# How do side-chain swaps change a nanobody's predicted fit to an aldolase?

The starting design is a 115-residue nanobody that sits against helices and neighbouring loops of its target, 2,4-dihydroxyhept-2-ene-1,7-dioic acid aldolase from Alphaproteobacteria.

Target sequence: MTLTAHVPTGHASRYLQQLCKHWGHKFETDFDAQQGRIALPMGAVRMTAAPEALTVTIEPKGDADVEQFKQVVVAHLDRFAFREGPLTFDWQ

Starting nanobody: QLQLVESGGGLVQAGGSMRLSCAASRNIISYVMGWHRQAPGKQRELVAKIDGDRTAYADSVKGRFTISRDNTKNTVYLQMNSLKVEDTAVYYCAAIDFPKLYFYWGQGTQVTVSS

A model of the two together, with the target as the first chain:
Amino acid sequence: MTLTAHVPTGHASRYLQQLCKHWGHKFETDFDAQQGRIALPMGAVRMTAAPEALTVTIEPKGDADVEQFKQVVVAHLDRFAFREGPLTFDWQ
Amino acid sequence: QLQLVESGGGLVQAGGSMRLSCAASRNIISYVMGWHRQAPGKQRELVAKIDGDRTAYADSVKGRFTISRDNTKNTVYLQMNSLKVEDTAVYYCAAIDFPKLYFYWGQGTQVTVSS
């Protein structure tokens, strides 16, 4: 099961890299300026950065709480985005 | 484990004001606290958050809603002014413990704004 959010922002690459660097000290990560992957205990996070949007995909493990996983990711990205205010996550 | 209990919701006329409270079961000084809301048929959305001294608001509530906290009472507040029918929703207090990667919810309090 995967869920994907489209997140409008002009700072997608910066947020992607900030999140991967933040979690990279504790979790397996692999990233560059345009793509990132993070292995969290609750499942995988993948990101793709475009000039005007960040695409965030989560793949929860087993019976992980999907809403919990979404909110952990949202809250971390929103923390980096404090200057532009809360980001909009359009989950599908 | 942090427990959050919301109170203060109810029925209010459009243009009116209401204050929500969120009592936490332990010290909240190190948490990022927030209020989310969920209207029928919609996804839950962040309304306001407070992270240390920084506050942030959804565009739909800026200038009308104010988040605050009292760390000595382990309580977070949402002052809602100039209420609109579209503010009708269940409001949830939330907290995130960034080191533990865990997001806490309360059970919610209903706010109904009548025209």

Residues are numbered sequentially along each chain, without an antibody numbering scheme. The binder's CDR3 loop lies along the target helix spanning Gln68 to Arg79 and reaches across to Trp23, Phe27 and Met42. Its CDR2 meets target Asp78, Arg79, Phe82 and Pro86, with framework residues adding contacts.

All structures and outcomes here come from computation, and none has been measured in an experiment. Each step alters the parent, meaning the best design so far.

## 1. What happens when binder Phe98 becomes Leu?

Phe98, in CDR3, rests against target Ala75, His76 and Arg79. The variant is predicted to bind far more weakly, so the parent stays. No reliable placement on the target emerges, which suggests that leucine, though hydrophobic, cannot stand in for the broad aromatic ring.

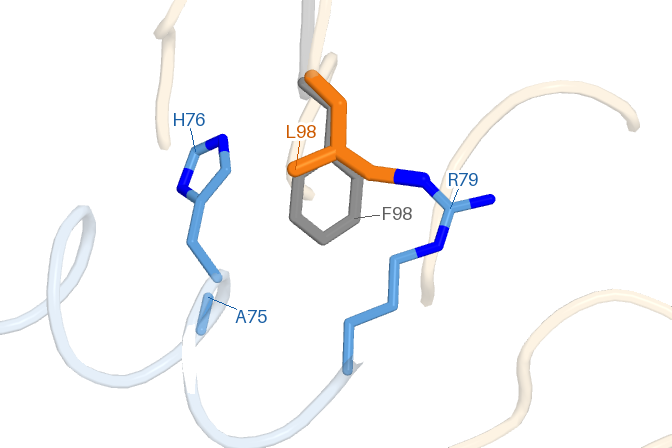
Phe98 to Leu, with the old side chain gray, the new one orange, and target Ala75, His76 and Arg79 blue. These views use one predicted model apiece and draw its polar contacts as dashes; the text counts only contacts that most of the models share.

## 2. Does swapping Ile96 to Leu make a difference?

This CDR3 isoleucine touches target Ala75. The prediction is about level with the parent, and the swap is not kept. Leucine reaches target His76 as well, while elsewhere the binder gains contacts with Arg79 and Phe82 and loses others with Pro86 and Ala75. In this parent, those changes may cancel.

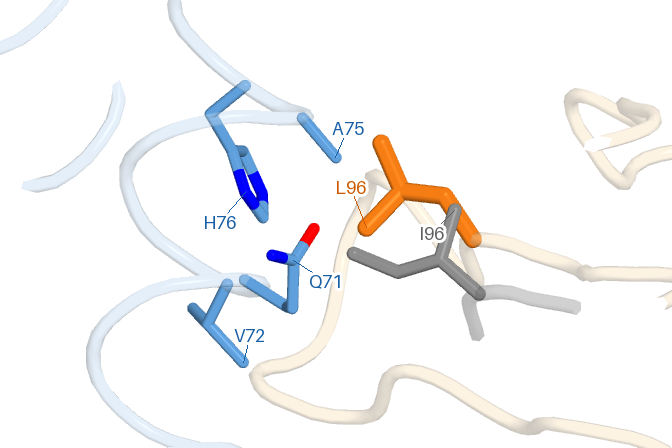
Ile96 to Leu beside target Gln71, Val72, Ala75 and His76.

## 3. How does Phe98 to Asn fare?

The swap replaces the ring lying on target Ala75, His76 and Arg79 with a short amide. It comes out far behind in the prediction and is dropped. The complex cannot be modelled with confidence, and asparagine is probably too small and polar to cover that surface.

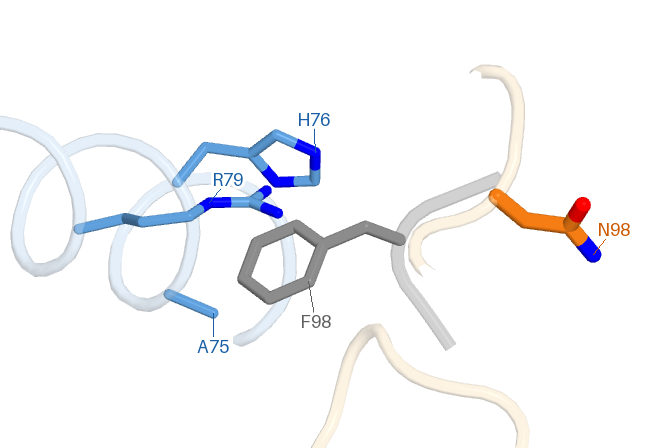
Phe98 to Asn near target Ala75, His76 and Arg79.

## 4. What does Tyr57 to Ile do?

Binder Tyr57, in CDR2, only grazes target Pro86. Predicted binding is essentially unchanged, and the parent stands. Isoleucine is just as marginal a neighbour of that proline, so the position seems to contribute little.

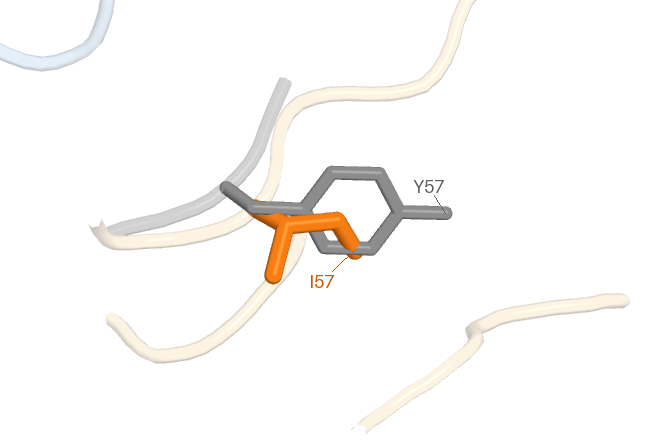
Tyr57 to Ile, with no target residue close enough to be drawn.

## 5. What follows from Phe103 to Leu?

In CDR3, Phe103 leans on target Gln71 and makes a backbone hydrogen bond to Gln68. This variant is predicted to bind more tightly and becomes the parent.

Leucine keeps those contacts and adds target Val72. New hydrogen bonds join binder Phe98 to target His76 and binder Trp105 to target Gln68, while binder Leu101 reaches target Pro41. A smaller, branched side chain may let the whole loop settle closer to the helix.

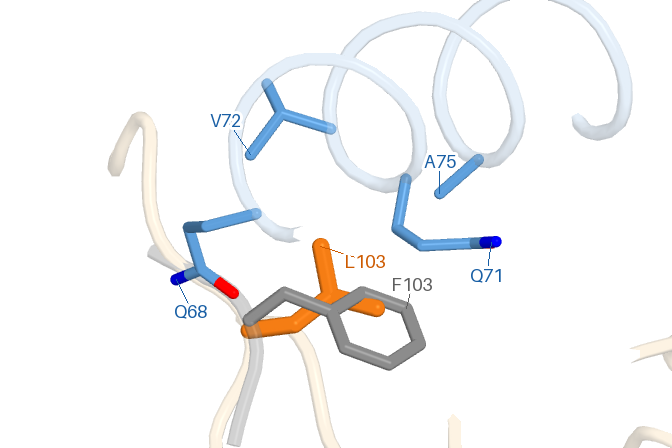
Phe103 to Leu among target Gln68, Gln71, Val72 and Ala75.

## 6. What if Phe98 to Thr comes with Leu101 to Val?

Binder Phe98 contacts target Ala75, His76 and Arg79, while binder Leu101 nestles among target Trp23, Phe27, Pro41, Met42 and Val72. The pair heavily underperforms in silico and is discarded. No dependable bound arrangement is found. Shrinking both side chains probably removes hydrophobic packing, but their shares of the loss cannot be separated.

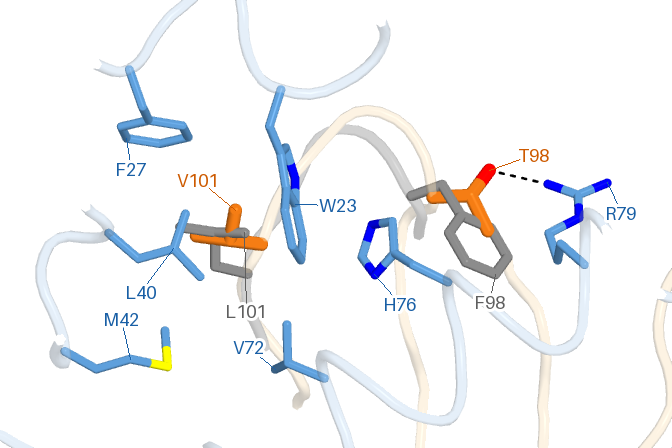
Phe98 to Thr and Leu101 to Val, with target Trp23, Phe27, Met42, His76 and Arg79.

## 7. How do Arg54 to Tyr and Pro99 to Glu act together?

Arg54, in CDR2, lies against target Phe82, and Pro99, in CDR3, just brushes target Lys26. The result is a better predicted binder, and both swaps carry forward.

Tyrosine stays against Phe82 and adds a hydrogen bond to its backbone, whereas glutamate only skims target His22 and Lys26. Binder Phe98 trades target Ala75 for His22 and Phe80, gaining a backbone hydrogen bond to His22. Either the tyrosine or the reseated CDR3 could explain the gain, since neither swap is tested alone.

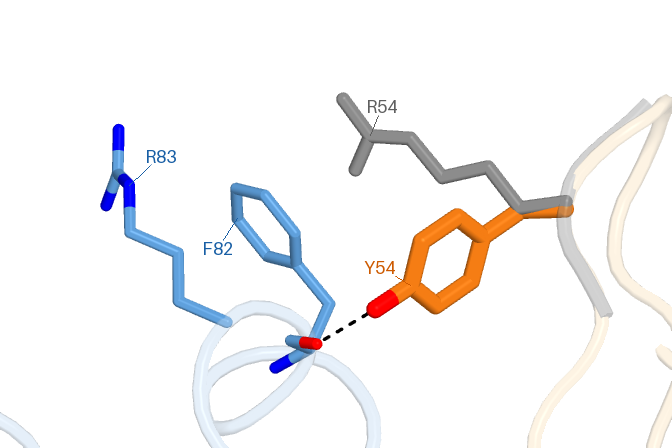
Arg54 to Tyr beside target Phe82 and Arg83.

## 8. What is the effect of Phe98 to His?

Binder Phe98 now sits among target His22, His76, Arg79 and Phe80, with backbone hydrogen bonds to the histidines. The variant is predicted to bind much worse, so phenylalanine remains. The new ring still meets His76 and Arg79, but loses the packing against His22 and Phe80 and the bond to His76. Aromatic character alone seems insufficient when the ring is smaller and more polar.

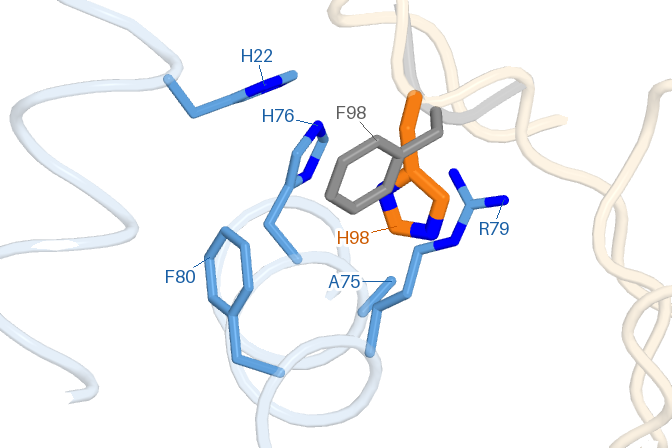
Phe98 to His amid target His22, Ala75, His76, Arg79 and Phe80.

## 9. How does Ile96 to Leu behave in the current parent?

Binder Ile96 still touches target Ala75. The swap comes out ahead in the prediction and joins the parent.

Leucine's own partner remains Ala75, but binder Leu103 now reaches it too, and binder Lys49 gains a salt bridge to target Asp78. The benefit therefore looks indirect. Because the same swap is neutral in step 2, its value apparently depends on the changes adopted since.

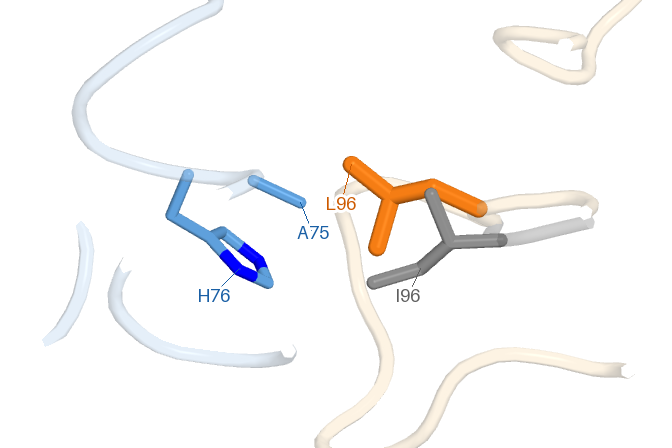
Ile96 to Leu next to target Ala75 and His76.

## 10. What comes of pairing Phe98 to Leu with Glu99 to Lys?

The binder's phenylalanine engages target His22, His76, Arg79 and Phe80, while its glutamate hardly reaches His22. This is a far poorer predicted binder, and neither swap is kept. Leucine holds only Arg79, lysine grazes target Lys26, and the salt bridge to target Asp78 disappears. Given step 1, losing the ring could be explanation enough, leaving the effect of the charge reversal unknown.

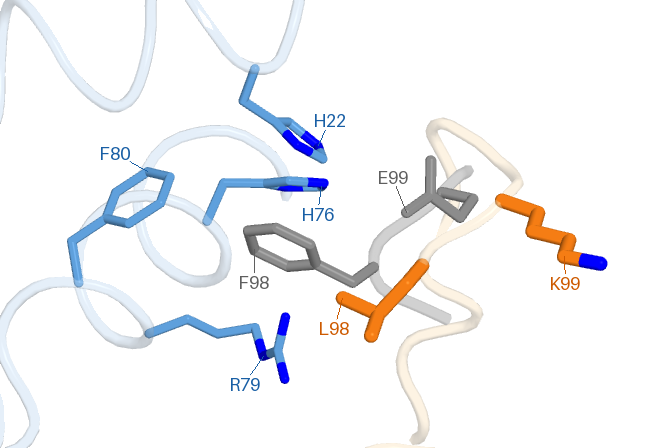
Phe98 to Leu and Glu99 to Lys, with target His22, His76, Arg79 and Phe80.

## 11. Where does Ala56 to Met leave the design?

Ala56, in CDR2, sets its methyl group against target Pro86. The variant underperforms in silico, and alanine stays. Methionine touches target Gly85 as well as Pro86, but binder Lys49 loses its salt bridge to target Asp78. The extra bulk may nudge CDR2 out of position, costing more than the added contact returns.

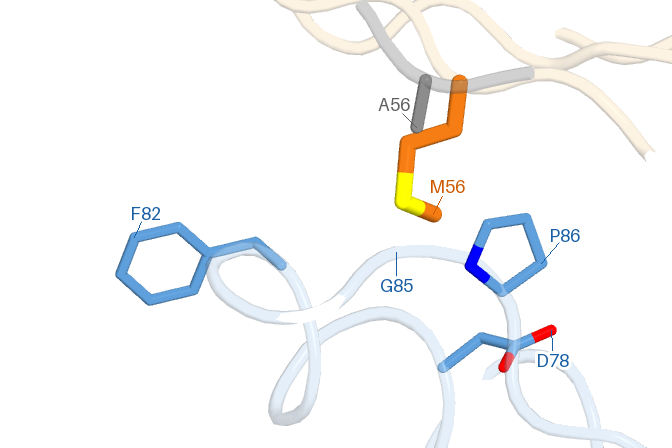
Ala56 to Met near target Asp78, Phe82, Gly85 and Pro86.

## 12. Does Asp51 to Glu change anything?

This CDR2 aspartate forms a salt bridge with target Arg79. The two designs are predicted to bind about equally well, so the parent is retained. Glutamate preserves the bridge and also lies along the arginine, while binder Val32 loses contact with it. Both lengths appear able to deliver the negative charge.

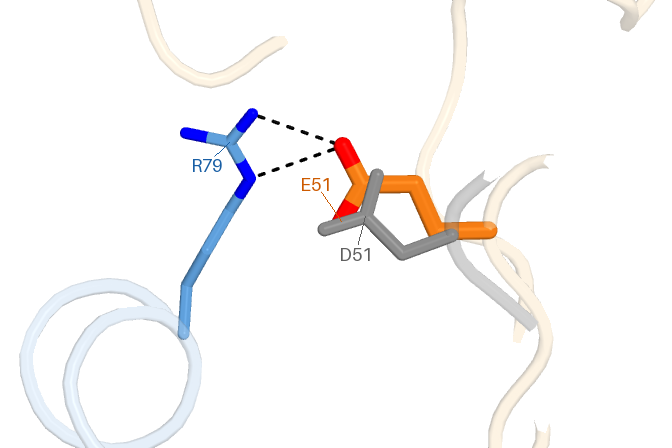
Asp51 to Glu facing target Arg79.

## 13. What does Phe98 to Leu do alone in this parent?

The ring being replaced touches target His22, His76, Arg79 and Phe80. The design falls far behind in the prediction and is set aside. The nanobody shifts on the target, leaving leucine against Ala75, His76 and Arg79 without the position's backbone hydrogen bonds. Binder Leu46 also leaves target Pro86, and despite new contacts elsewhere, the movement suggests that the ring helps seat the whole binder.

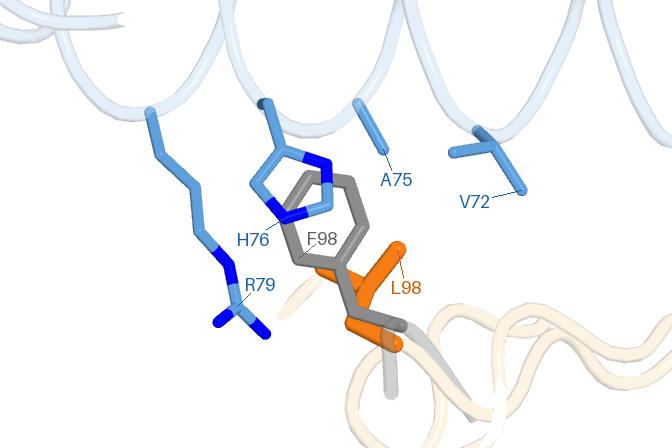
Phe98 to Leu, with the old binder laid onto the new pose, near target Val72, Ala75, His76 and Arg79.

## 14. How does the design respond to Tyr102 to Leu?

Tyr102, in CDR3, rests on target Gln68. Predicted binding is much weaker, so tyrosine stays. Leucine finds no lasting partner, binder Leu103 loses target Ala75, and the salt bridge to target Asp78 breaks. Beyond its modest direct contact, the ring may brace the loop.

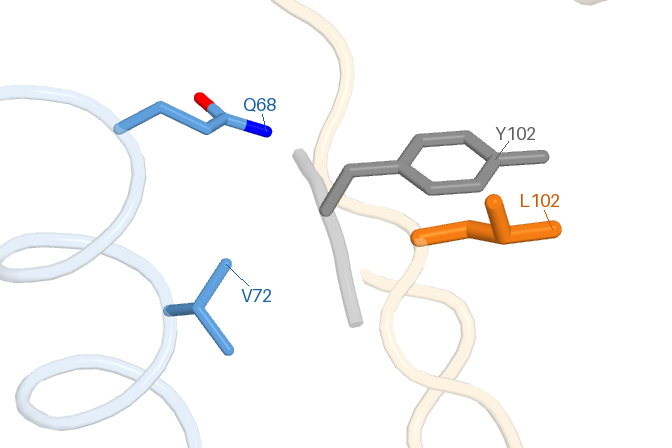
Tyr102 to Leu beside target Gln68 and Val72.

## 15. What about Lys49 to Tyr together with Tyr102 to His?

Lys49, in CDR2, pairs with the charge of target Asp78 and hydrogen bonds to its backbone, while binder Tyr102 meets target Gln68. The combination is predicted to bind worse and is not adopted.

The new tyrosine lies against Asp78 and keeps the backbone bond, but cannot form a salt bridge. Histidine hydrogen bonds to Gln68. The lost charge pair may outweigh the new contacts, though either swap could be responsible.

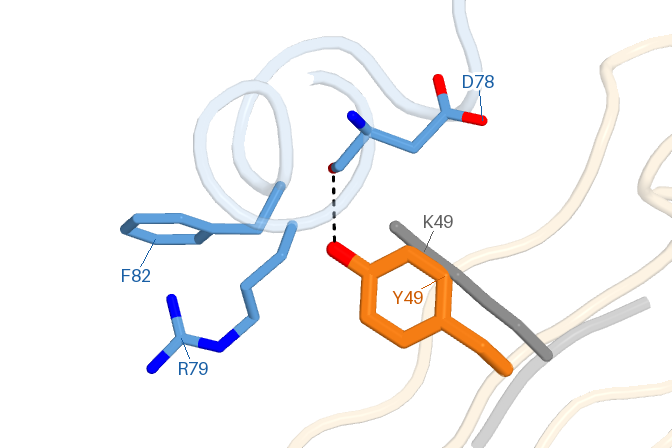
Lys49 to Tyr with target Asp78, Arg79 and Phe82.

## 16. What results from Phe98 to Pro?

Binder Phe98 combines packing against target His22, His76, Arg79 and Phe80 with backbone hydrogen bonds to the histidines. Proline underperforms by a wide margin in silico, and the parent is unchanged. The hydrogen bonds survive, yet packing shrinks to Arg79 and the salt bridge to target Asp78 goes. Those backbone bonds apparently cannot make up for the missing aromatic side chain.

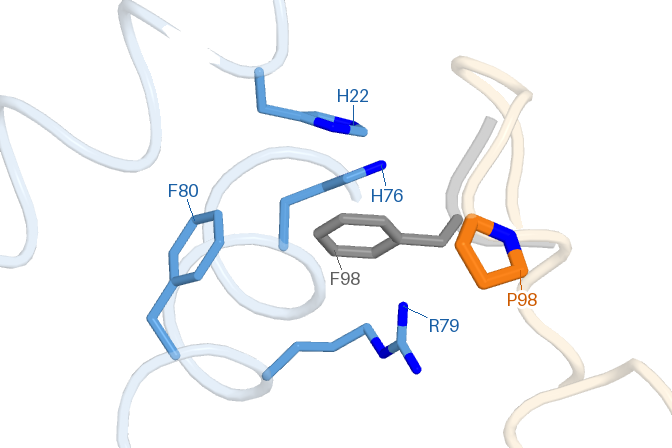
Phe98 to Pro among target His22, His76, Arg79 and Phe80.

## 17. How does Phe98 to Gln compare with the parent?

A flexible amide replaces the ring that contacts target His22, His76, Arg79 and Phe80. It makes a much poorer predicted binder and is not kept. The modelled placement is too uncertain to assign contacts. Glutamine has length, but presumably lacks the flat nonpolar face this site favors.

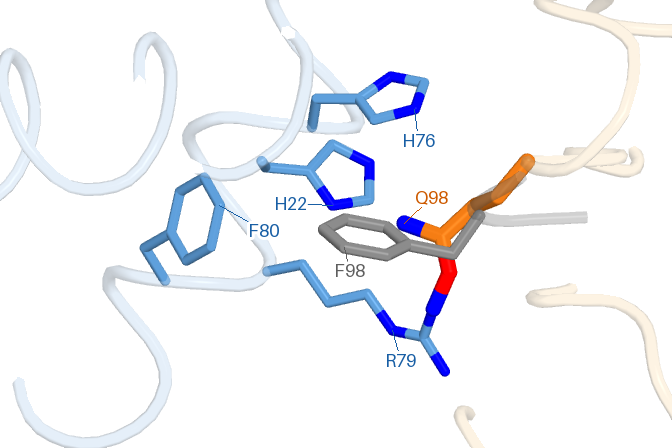
Phe98 to Gln beside target His22, His76, Arg79 and Phe80.

## Which design leads, and what does this target want?

The best design is the parent from step 9, carrying Arg54 to Tyr, Ile96 to Leu, Pro99 to Glu and Phe103 to Leu. It is predicted to bind far more tightly than the start, and its interface is modelled with confidence.

Final nanobody: QLQLVESGGGLVQAGGSMRLSCAASRNIISYVMGWHRQAPGKQRELVAKIDGDYTAYADSVKGRFTISRDNTKNTVYLQMNSLKVEDTAVYYCAALDFEKLYLYWGQGTQVTVSS

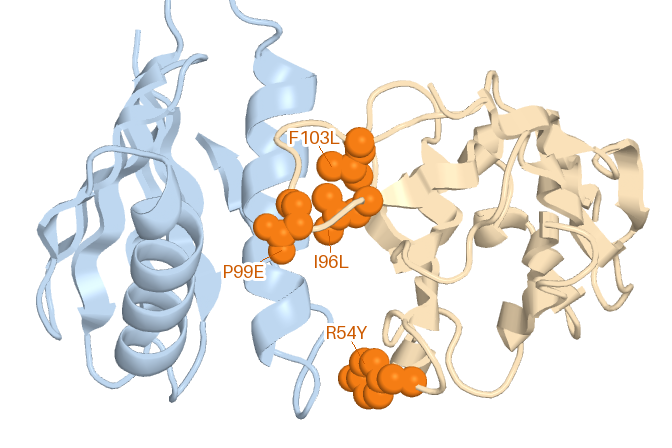
The whole final complex, with the target pale blue, the binder pale orange and the side chains that differ from the start as orange spheres.

Above all, the predictions favor a large, nonpolar aromatic ring at binder position 98, set against target His22, His76, Arg79 and Phe80. Around it, they favor leucines at 96 and 103 along the helix bearing target Ala75, and tyrosine at 102 beside target Gln68. Binder Leu101 covers the hydrophobic patch around target Trp23, Phe27 and Met42, although its contribution is never isolated.

In CDR2, the favored design matches charges, with lysine at 49 facing target Asp78 and either acidic residue at 51 facing target Arg79. A small side chain suits binder position 56. Tyrosine at 54 fits against target Phe82, though its benefit is seen only alongside binder Glu99.

The predictions argue against smaller or more polar residues at binder position 98, leucine at 102 and methionine at 56. They also favor judging each swap across the whole interface, because a side chain can gain a contact while costing a salt bridge elsewhere, and a swap that is neutral in one parent can help in another.